The binder covers a surface of a bacterial MaoC-like dehydratase that is made mostly of loops, where hydrophobic side chains and exposed backbone lie among lysines and an arginine.

The target sequence is: MSKPDISTLSVGDSIGTQNISFSRADLVRYAGASGDFNPIHWNERFAQEVELPGVIAHGMLTMGAAVQLAVDWVGNPGAVLDYQTRFTKPVLVPDVEAGSVIEVRGVIGALDVAAGTARVDLTVLFNGEKALVKAQAIVRLS

The starting design, a minibinder of 87 residues, is: MKSEKKKVKGVTIHAKPEVFSPPSFIVHIVAENEGDEEQSEEAKEILELAKREGGIIMDVEEDKNGNVIEAFIDASEELAREIMESR

Every structure and every change in binding described here is computed, not measured. Mutations are always in the binder, and each design is made from and compared with the parent, meaning the best design so far.

Is this binder improved by E18L? It appears not; predicted binding worsens. In the parent, loop residue E18 lies against target R86 and F87, forming a salt bridge with the arginine and a hydrogen bond to the F87 backbone. Leucine's side chain can make neither bond, and the variant cannot be placed reliably on the target.

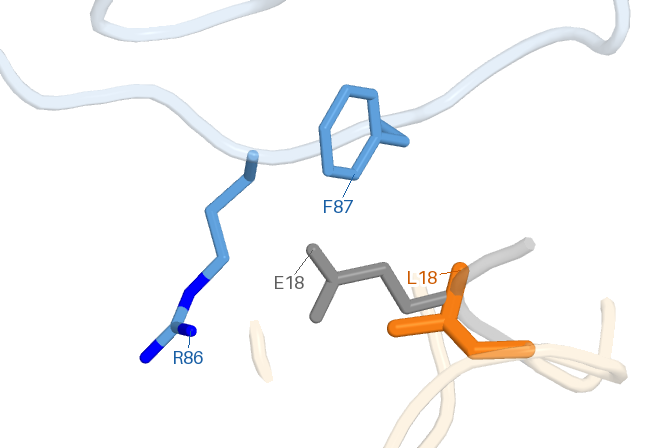
E18L beside target R86 and F87, with the old side chain in gray, the new one in orange and target residues in blue. Only one of the repeated predictions is pictured each time, with dashes for its possible hydrogen bonds; the text follows the consensus of the predictions, so the two can differ.

Does the F72D variant retain less affinity for the target than the parent? Yes, it is predicted to retain less. Binder F72, on the fifth strand, rests against target K130 and V133. With aspartate there, no dependable binding mode emerges. A short, charged group is probably a poor substitute for a ring against valine and the hydrocarbon stem of lysine.

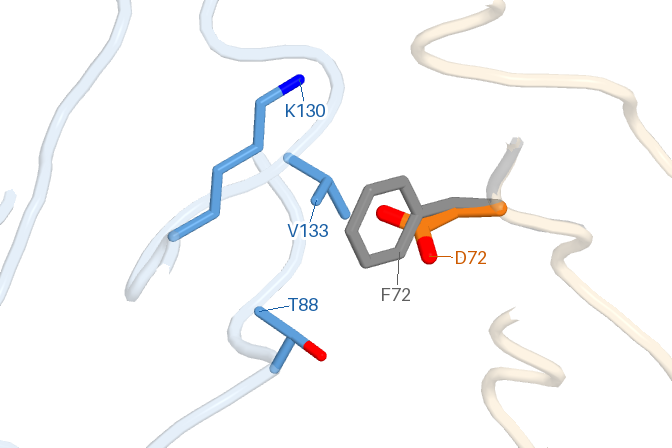
F72D, laid onto the parent's pose, with target T88, K130 and V133.

Do K16R and I56D together improve complementarity at the interface? Yes, predicted binding improves greatly. On the binder's second strand, R16 keeps the hydrogen bonds that lysine makes to the side chain and backbone of target T88, though not its packing. On the fourth strand, binder I56 only grazes target K134, whereas D56 forms a salt bridge with it. The new charge pair is a plausible contributor, but this comparison cannot divide the credit. Both mutations pass into the new parent.

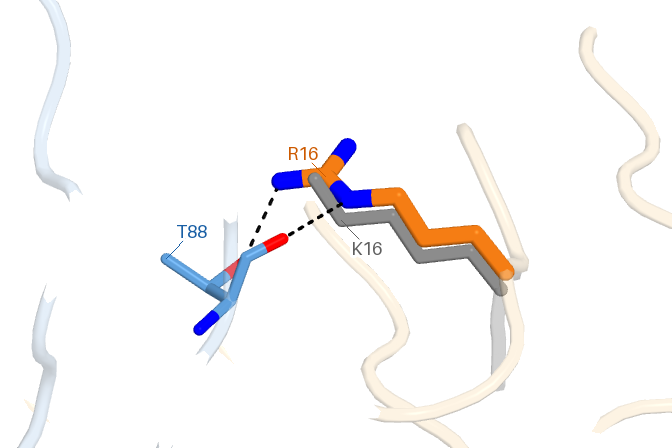
K16R beside target T88.

Is the binder improved by F72L? It appears not; modelled binding worsens sharply. In this parent, F72 contacts target T88, K130 and V133, while the leucine variant has no clear placement. Since leucine is also hydrophobic, the site seems to need the size or flat face of the aromatic ring.

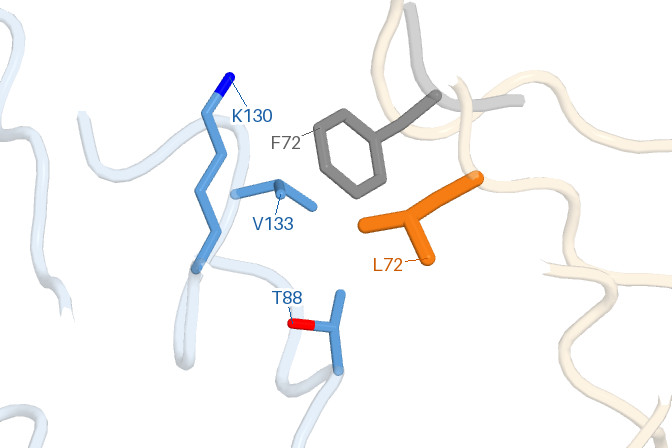
F72L with target T88, K130 and V133.

Does the R16E variant retain less affinity than the parent? Yes, its computed affinity is lower. Binder R16 hydrogen bonds to both the backbone and side chain of target T88, but glutamate only brushes that residue. It is shorter and normally cannot donate a hydrogen bond from its side chain, which may explain the loss.

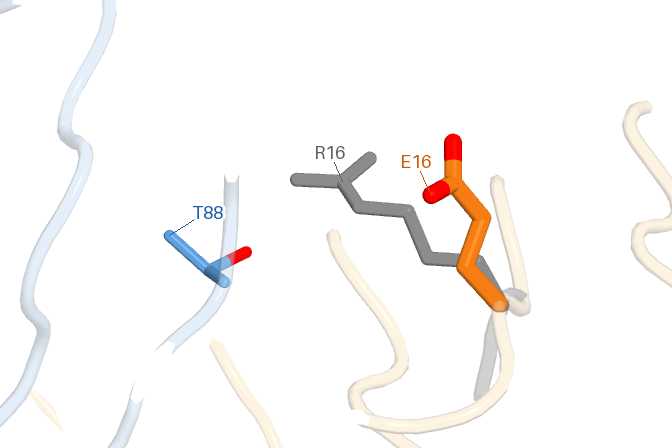
R16E beside target T88.

Do F20Y and F72V improve the fit to the target? No, predicted binding is far worse. Binder F20 reaches from a loop to target I56, G59 and F87, while F72 covers target T88, K130 and V133. The double mutant's position on the target is uncertain. Losing the ring at 72 is a reasonable suspect given the earlier designs, though this pair does not isolate it.

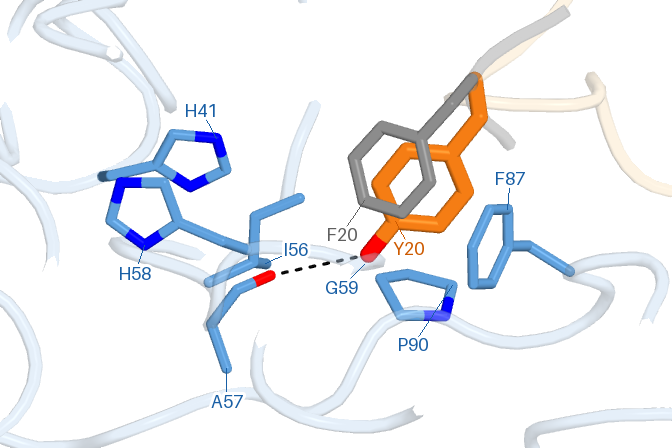
F20Y among target residues including I56, A57, G59, F87 and P90.

Is the binder improved by D56S? It appears not; binding is expected to weaken. The salt bridge from binder D56 to target K134 disappears, and serine finds no lasting contact. Serine is also small and polar, so the negative charge is probably what suits this basic part of the target.

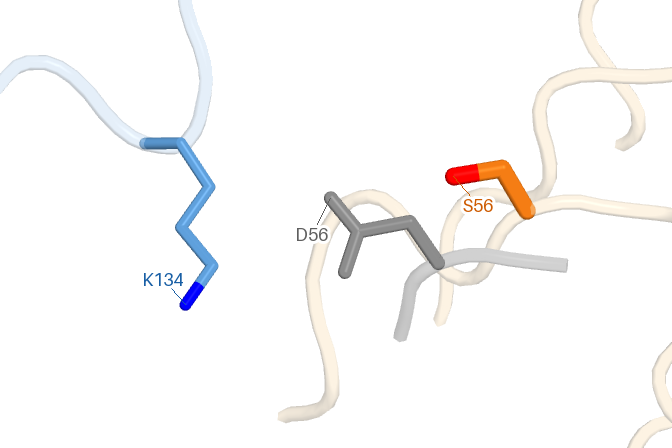
D56S beside target K134.

Does the E18W variant retain less affinity than the parent? Yes, far less is predicted. Binder E18 touches target R86 and F87 and hydrogen bonds to the F87 backbone. Tryptophan lies along target F87, T88 and K89 without that bond, and neighboring binder V19 loses contact with target P90. The bulky ring may gain its own contacts at the cost of unseating the loop.

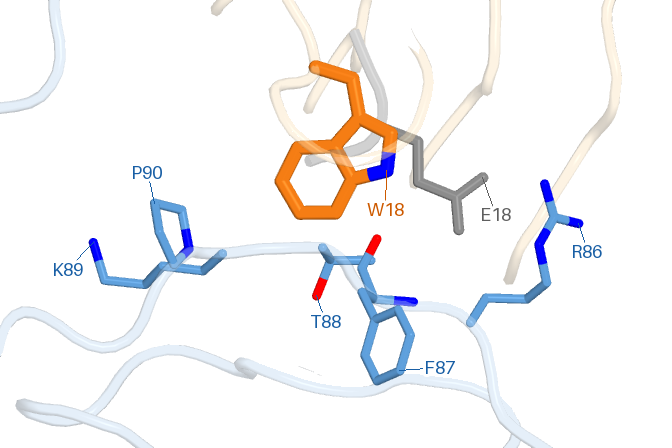
E18W with target R86, F87, T88, K89 and P90.

Does F20Y alone improve complementarity? No, predicted binding is about the same, and the parent stays. Tyrosine preserves the ring's contacts with target I56, G59 and F87, and adds a contact with target P90 and a hydrogen bond to the backbone of target A57. The cost of stripping water from the hydroxyl may offset those gains. This tolerance also points to F72V as the likely liability in the earlier pair.

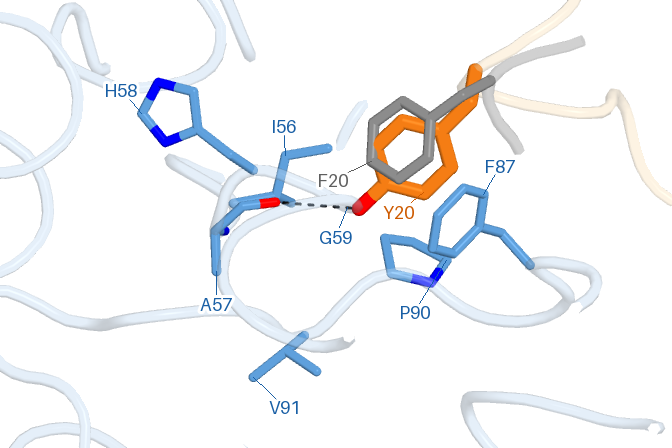
F20Y with nearby target residues, including I56, A57, G59, F87 and P90.

Is the binder improved by R16V with I26S? It appears not; computed binding is much weaker. Both parent residues meet target T88, R16 through hydrogen bonds and I26, on the third strand, through nonpolar contact. Valine lacks the donor groups and serine much of the packing surface, and the variant cannot be positioned with confidence. Either loss, or both, could be responsible.

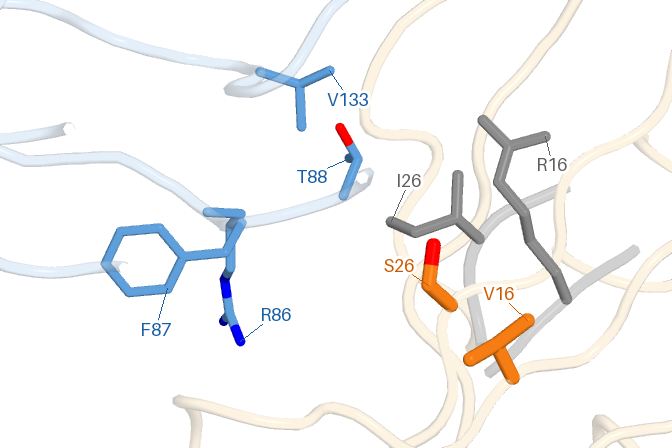
R16V and I26S with target R86, F87, T88 and V133.

Does the variant carrying E18I and M58A retain less affinity than the parent? Yes, it is predicted to retain much less. Isoleucine cannot reproduce the side-chain hydrogen bond from binder E18 to the backbone of target F87. Alanine is probably too short to replace binder M58, which extends from the fourth strand across target R86, V133 and K134. No reliable complex emerges, and the two effects cannot be separated.

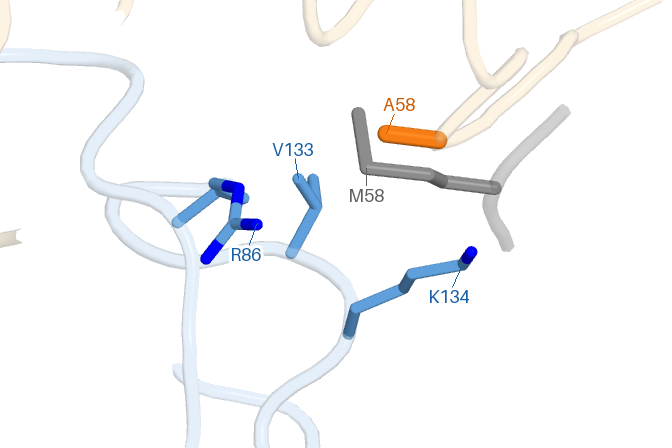
M58A with target R86, V133 and K134.

Do R16A and D59L improve complementarity? No, modelled binding worsens. A16 gives up the hydrogen bonds to target T88. On the fourth strand, binder D59 forms a salt bridge with target K130, touches target V133 and hydrogen bonds to the backbone of target K134; leucine merely rests against K130 and V133. New contacts appear, from binder K2 to target E51 and from binder H14 and H28 to target K89, but apparently do not repay the lost polar bonds.

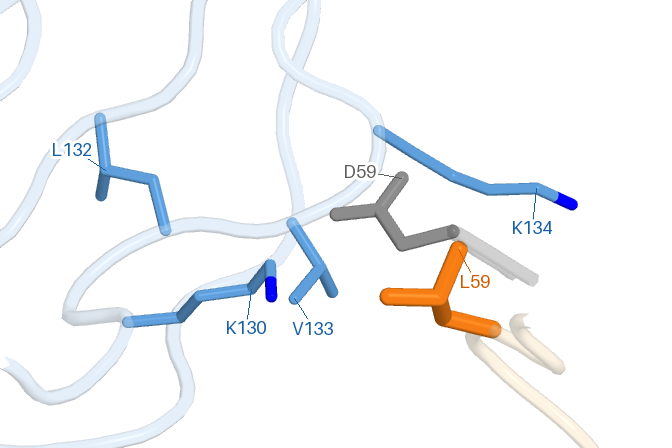
D59L with target K130, L132, V133 and K134.

Is the binder improved by H14E with F20Y? It appears so; predicted binding strengthens, and both mutations are carried forward. Y20 again keeps the contacts with target I56, G59 and F87 and bonds to the backbone of target A57. Binder position 14, on the second strand, has no steady contact before or after. Because F20Y alone changes little, H14E seems to matter, by itself or together with tyrosine, though direct contacts do not explain how. Binder R16 now lies near the like charge of target K89, and a nearby glutamate might ease that repulsion.

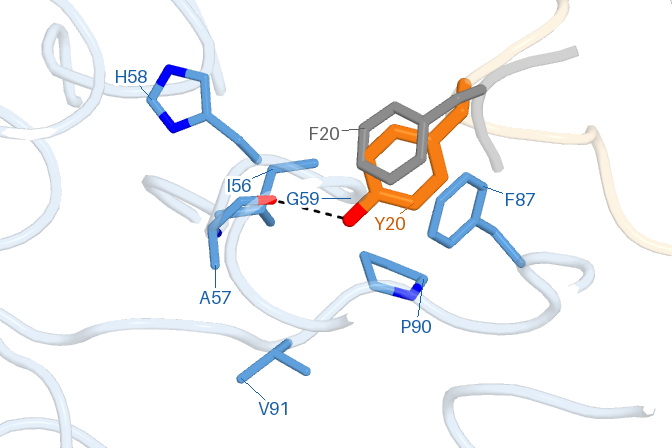
F20Y with surrounding target residues, including I56, A57, G59 and F87.

Does the E18N variant retain less affinity than the parent? No, it is predicted to hold more, and it becomes the parent. By this stage binder E18 only skims target F87, and asparagine makes no persistent contact. Binder Y20 gains contact with target K89 while losing target I56 and the bond to target A57. These changes do not clearly explain the gain, though a smaller polar residue may let the loop settle more favorably.

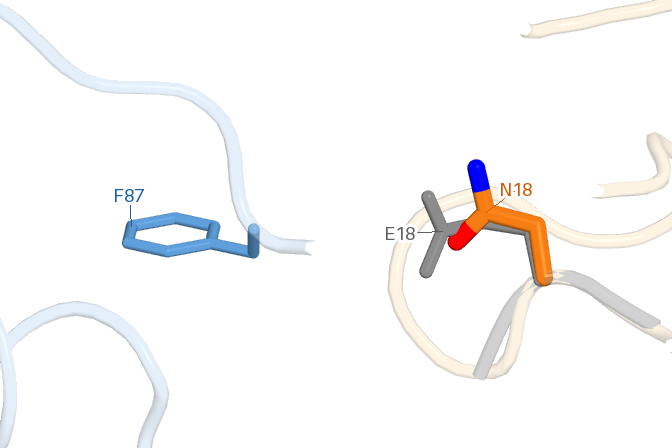
E18N beside target F87.

Does R52K improve complementarity? No, computed binding is essentially unchanged, and the mutation is not kept. Position 52 lies on the binder's helix, where neither residue steadily engages the target. Little effect is expected from a swap that preserves charge outside the contact surface.

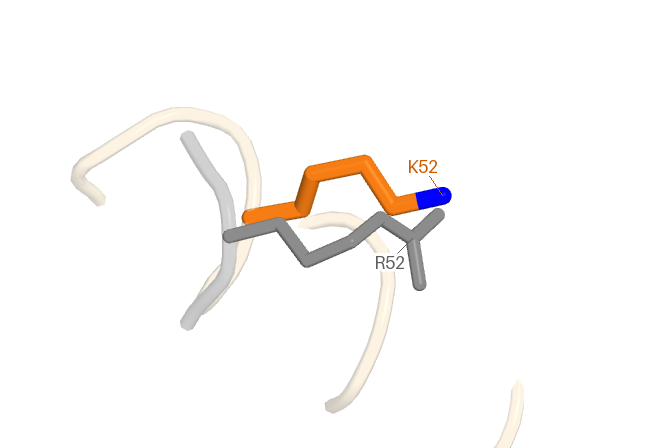
R52K, with no target residue close enough to be drawn.

Is the binder improved by Y20R with D59E? It appears not; predicted binding falls. Binder Y20 sits against target G59, F87, K89 and P90 and hydrogen bonds to the K89 backbone, while arginine keeps only the F87 contact. Binder E59 preserves aspartate's contact with target V133 and its bond to the backbone of target K134, trading packing against K134 for a salt bridge with target K130. The missing ring looks the likelier cause, but neither mutation is tested alone.

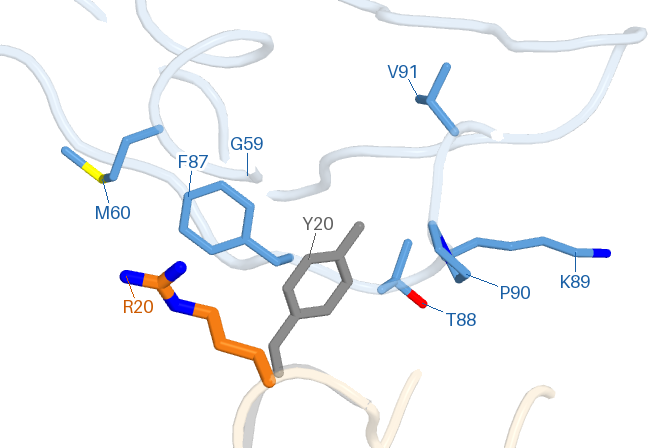
Y20R among target residues including G59, F87, K89 and P90.

Does the variant carrying Y20Q and F72D retain less affinity than the parent? Yes, its modelled affinity is far lower. The broad contacts of the two rings give way to hydrogen bonds, from Q20 to the backbone of target G59 and from D72 to target T88. Binder V19 also loses target P90, and binder E70 loses its salt bridge with target K130. Binder D59 now pairs with that lysine and binder K2 touches target E51, but these additions seem unable to replace aromatic packing.

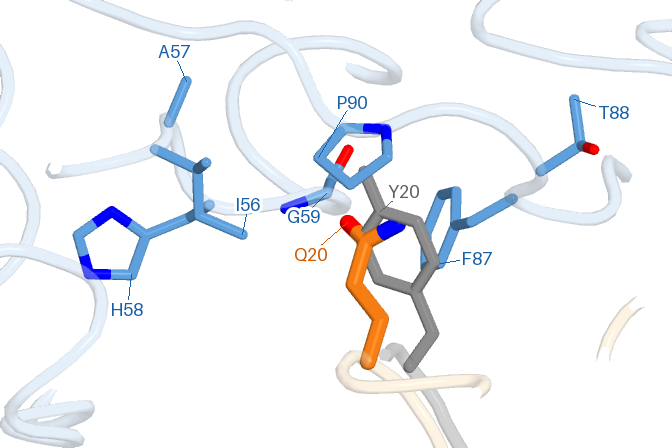
Y20Q among target residues including I56, G59, F87 and P90.

The best design overall carries H14E, K16R, E18N, F20Y and I56D. It is predicted to bind far better than the starting design, and its interface is modelled with confidence.

Its sequence is: MKSEKKKVKGVTIEARPNVYSPPSFIVHIVAENEGDEEQSEEAKEILELAKREGGDIMDVEEDKNGNVIEAFIDASEELAREIMESR

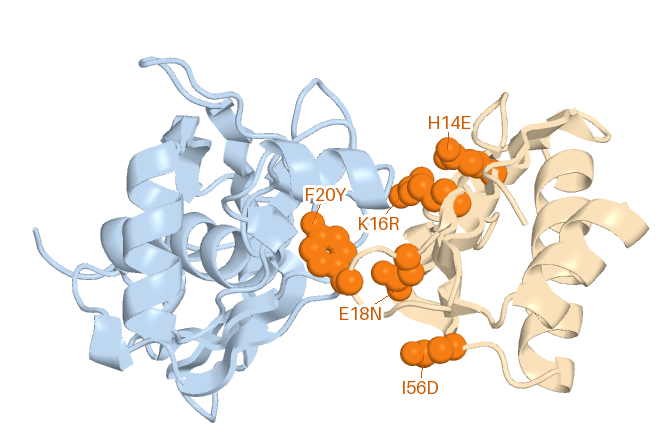
The whole final complex, with the target in pale blue, the binder in pale orange and the side chains that differ from the start as orange spheres.

Against this target, the predictions favor aromatic and other nonpolar contacts flanked by acidic side chains. Binder position 72 prefers phenylalanine against target T88, K130 and V133. Position 20 accepts phenylalanine or tyrosine against target G59 and F87. Binder V19 adds nonpolar contact with target L52, I56 and P90, as binder M58 does with target R86 and V133, although neither is varied alone.

Among the polar positions, the predictions favor a long hydrogen bond donor such as arginine at binder position 16, facing target T88, and aspartate at binder position 56, which pairs with target K134 in earlier designs and target R86 in the final one. Binder D59 bonds to the backbone of target K134, binder D74 pairs with target R86, and binder E61 and E70 pair with target K130. Asparagine at 18 and glutamate at 14, the latter alongside Y20, are favored in the binder without steady target contacts of their own.

The changes to avoid in the binder, on these predictions, are hydrophobic residues at 18, glutamate at 16, loss of the charge at 56 and loss of the ring at 72, even to leucine. Paired mutations also argue, less directly, against short side chains at 16 and nonaromatic ones at 20.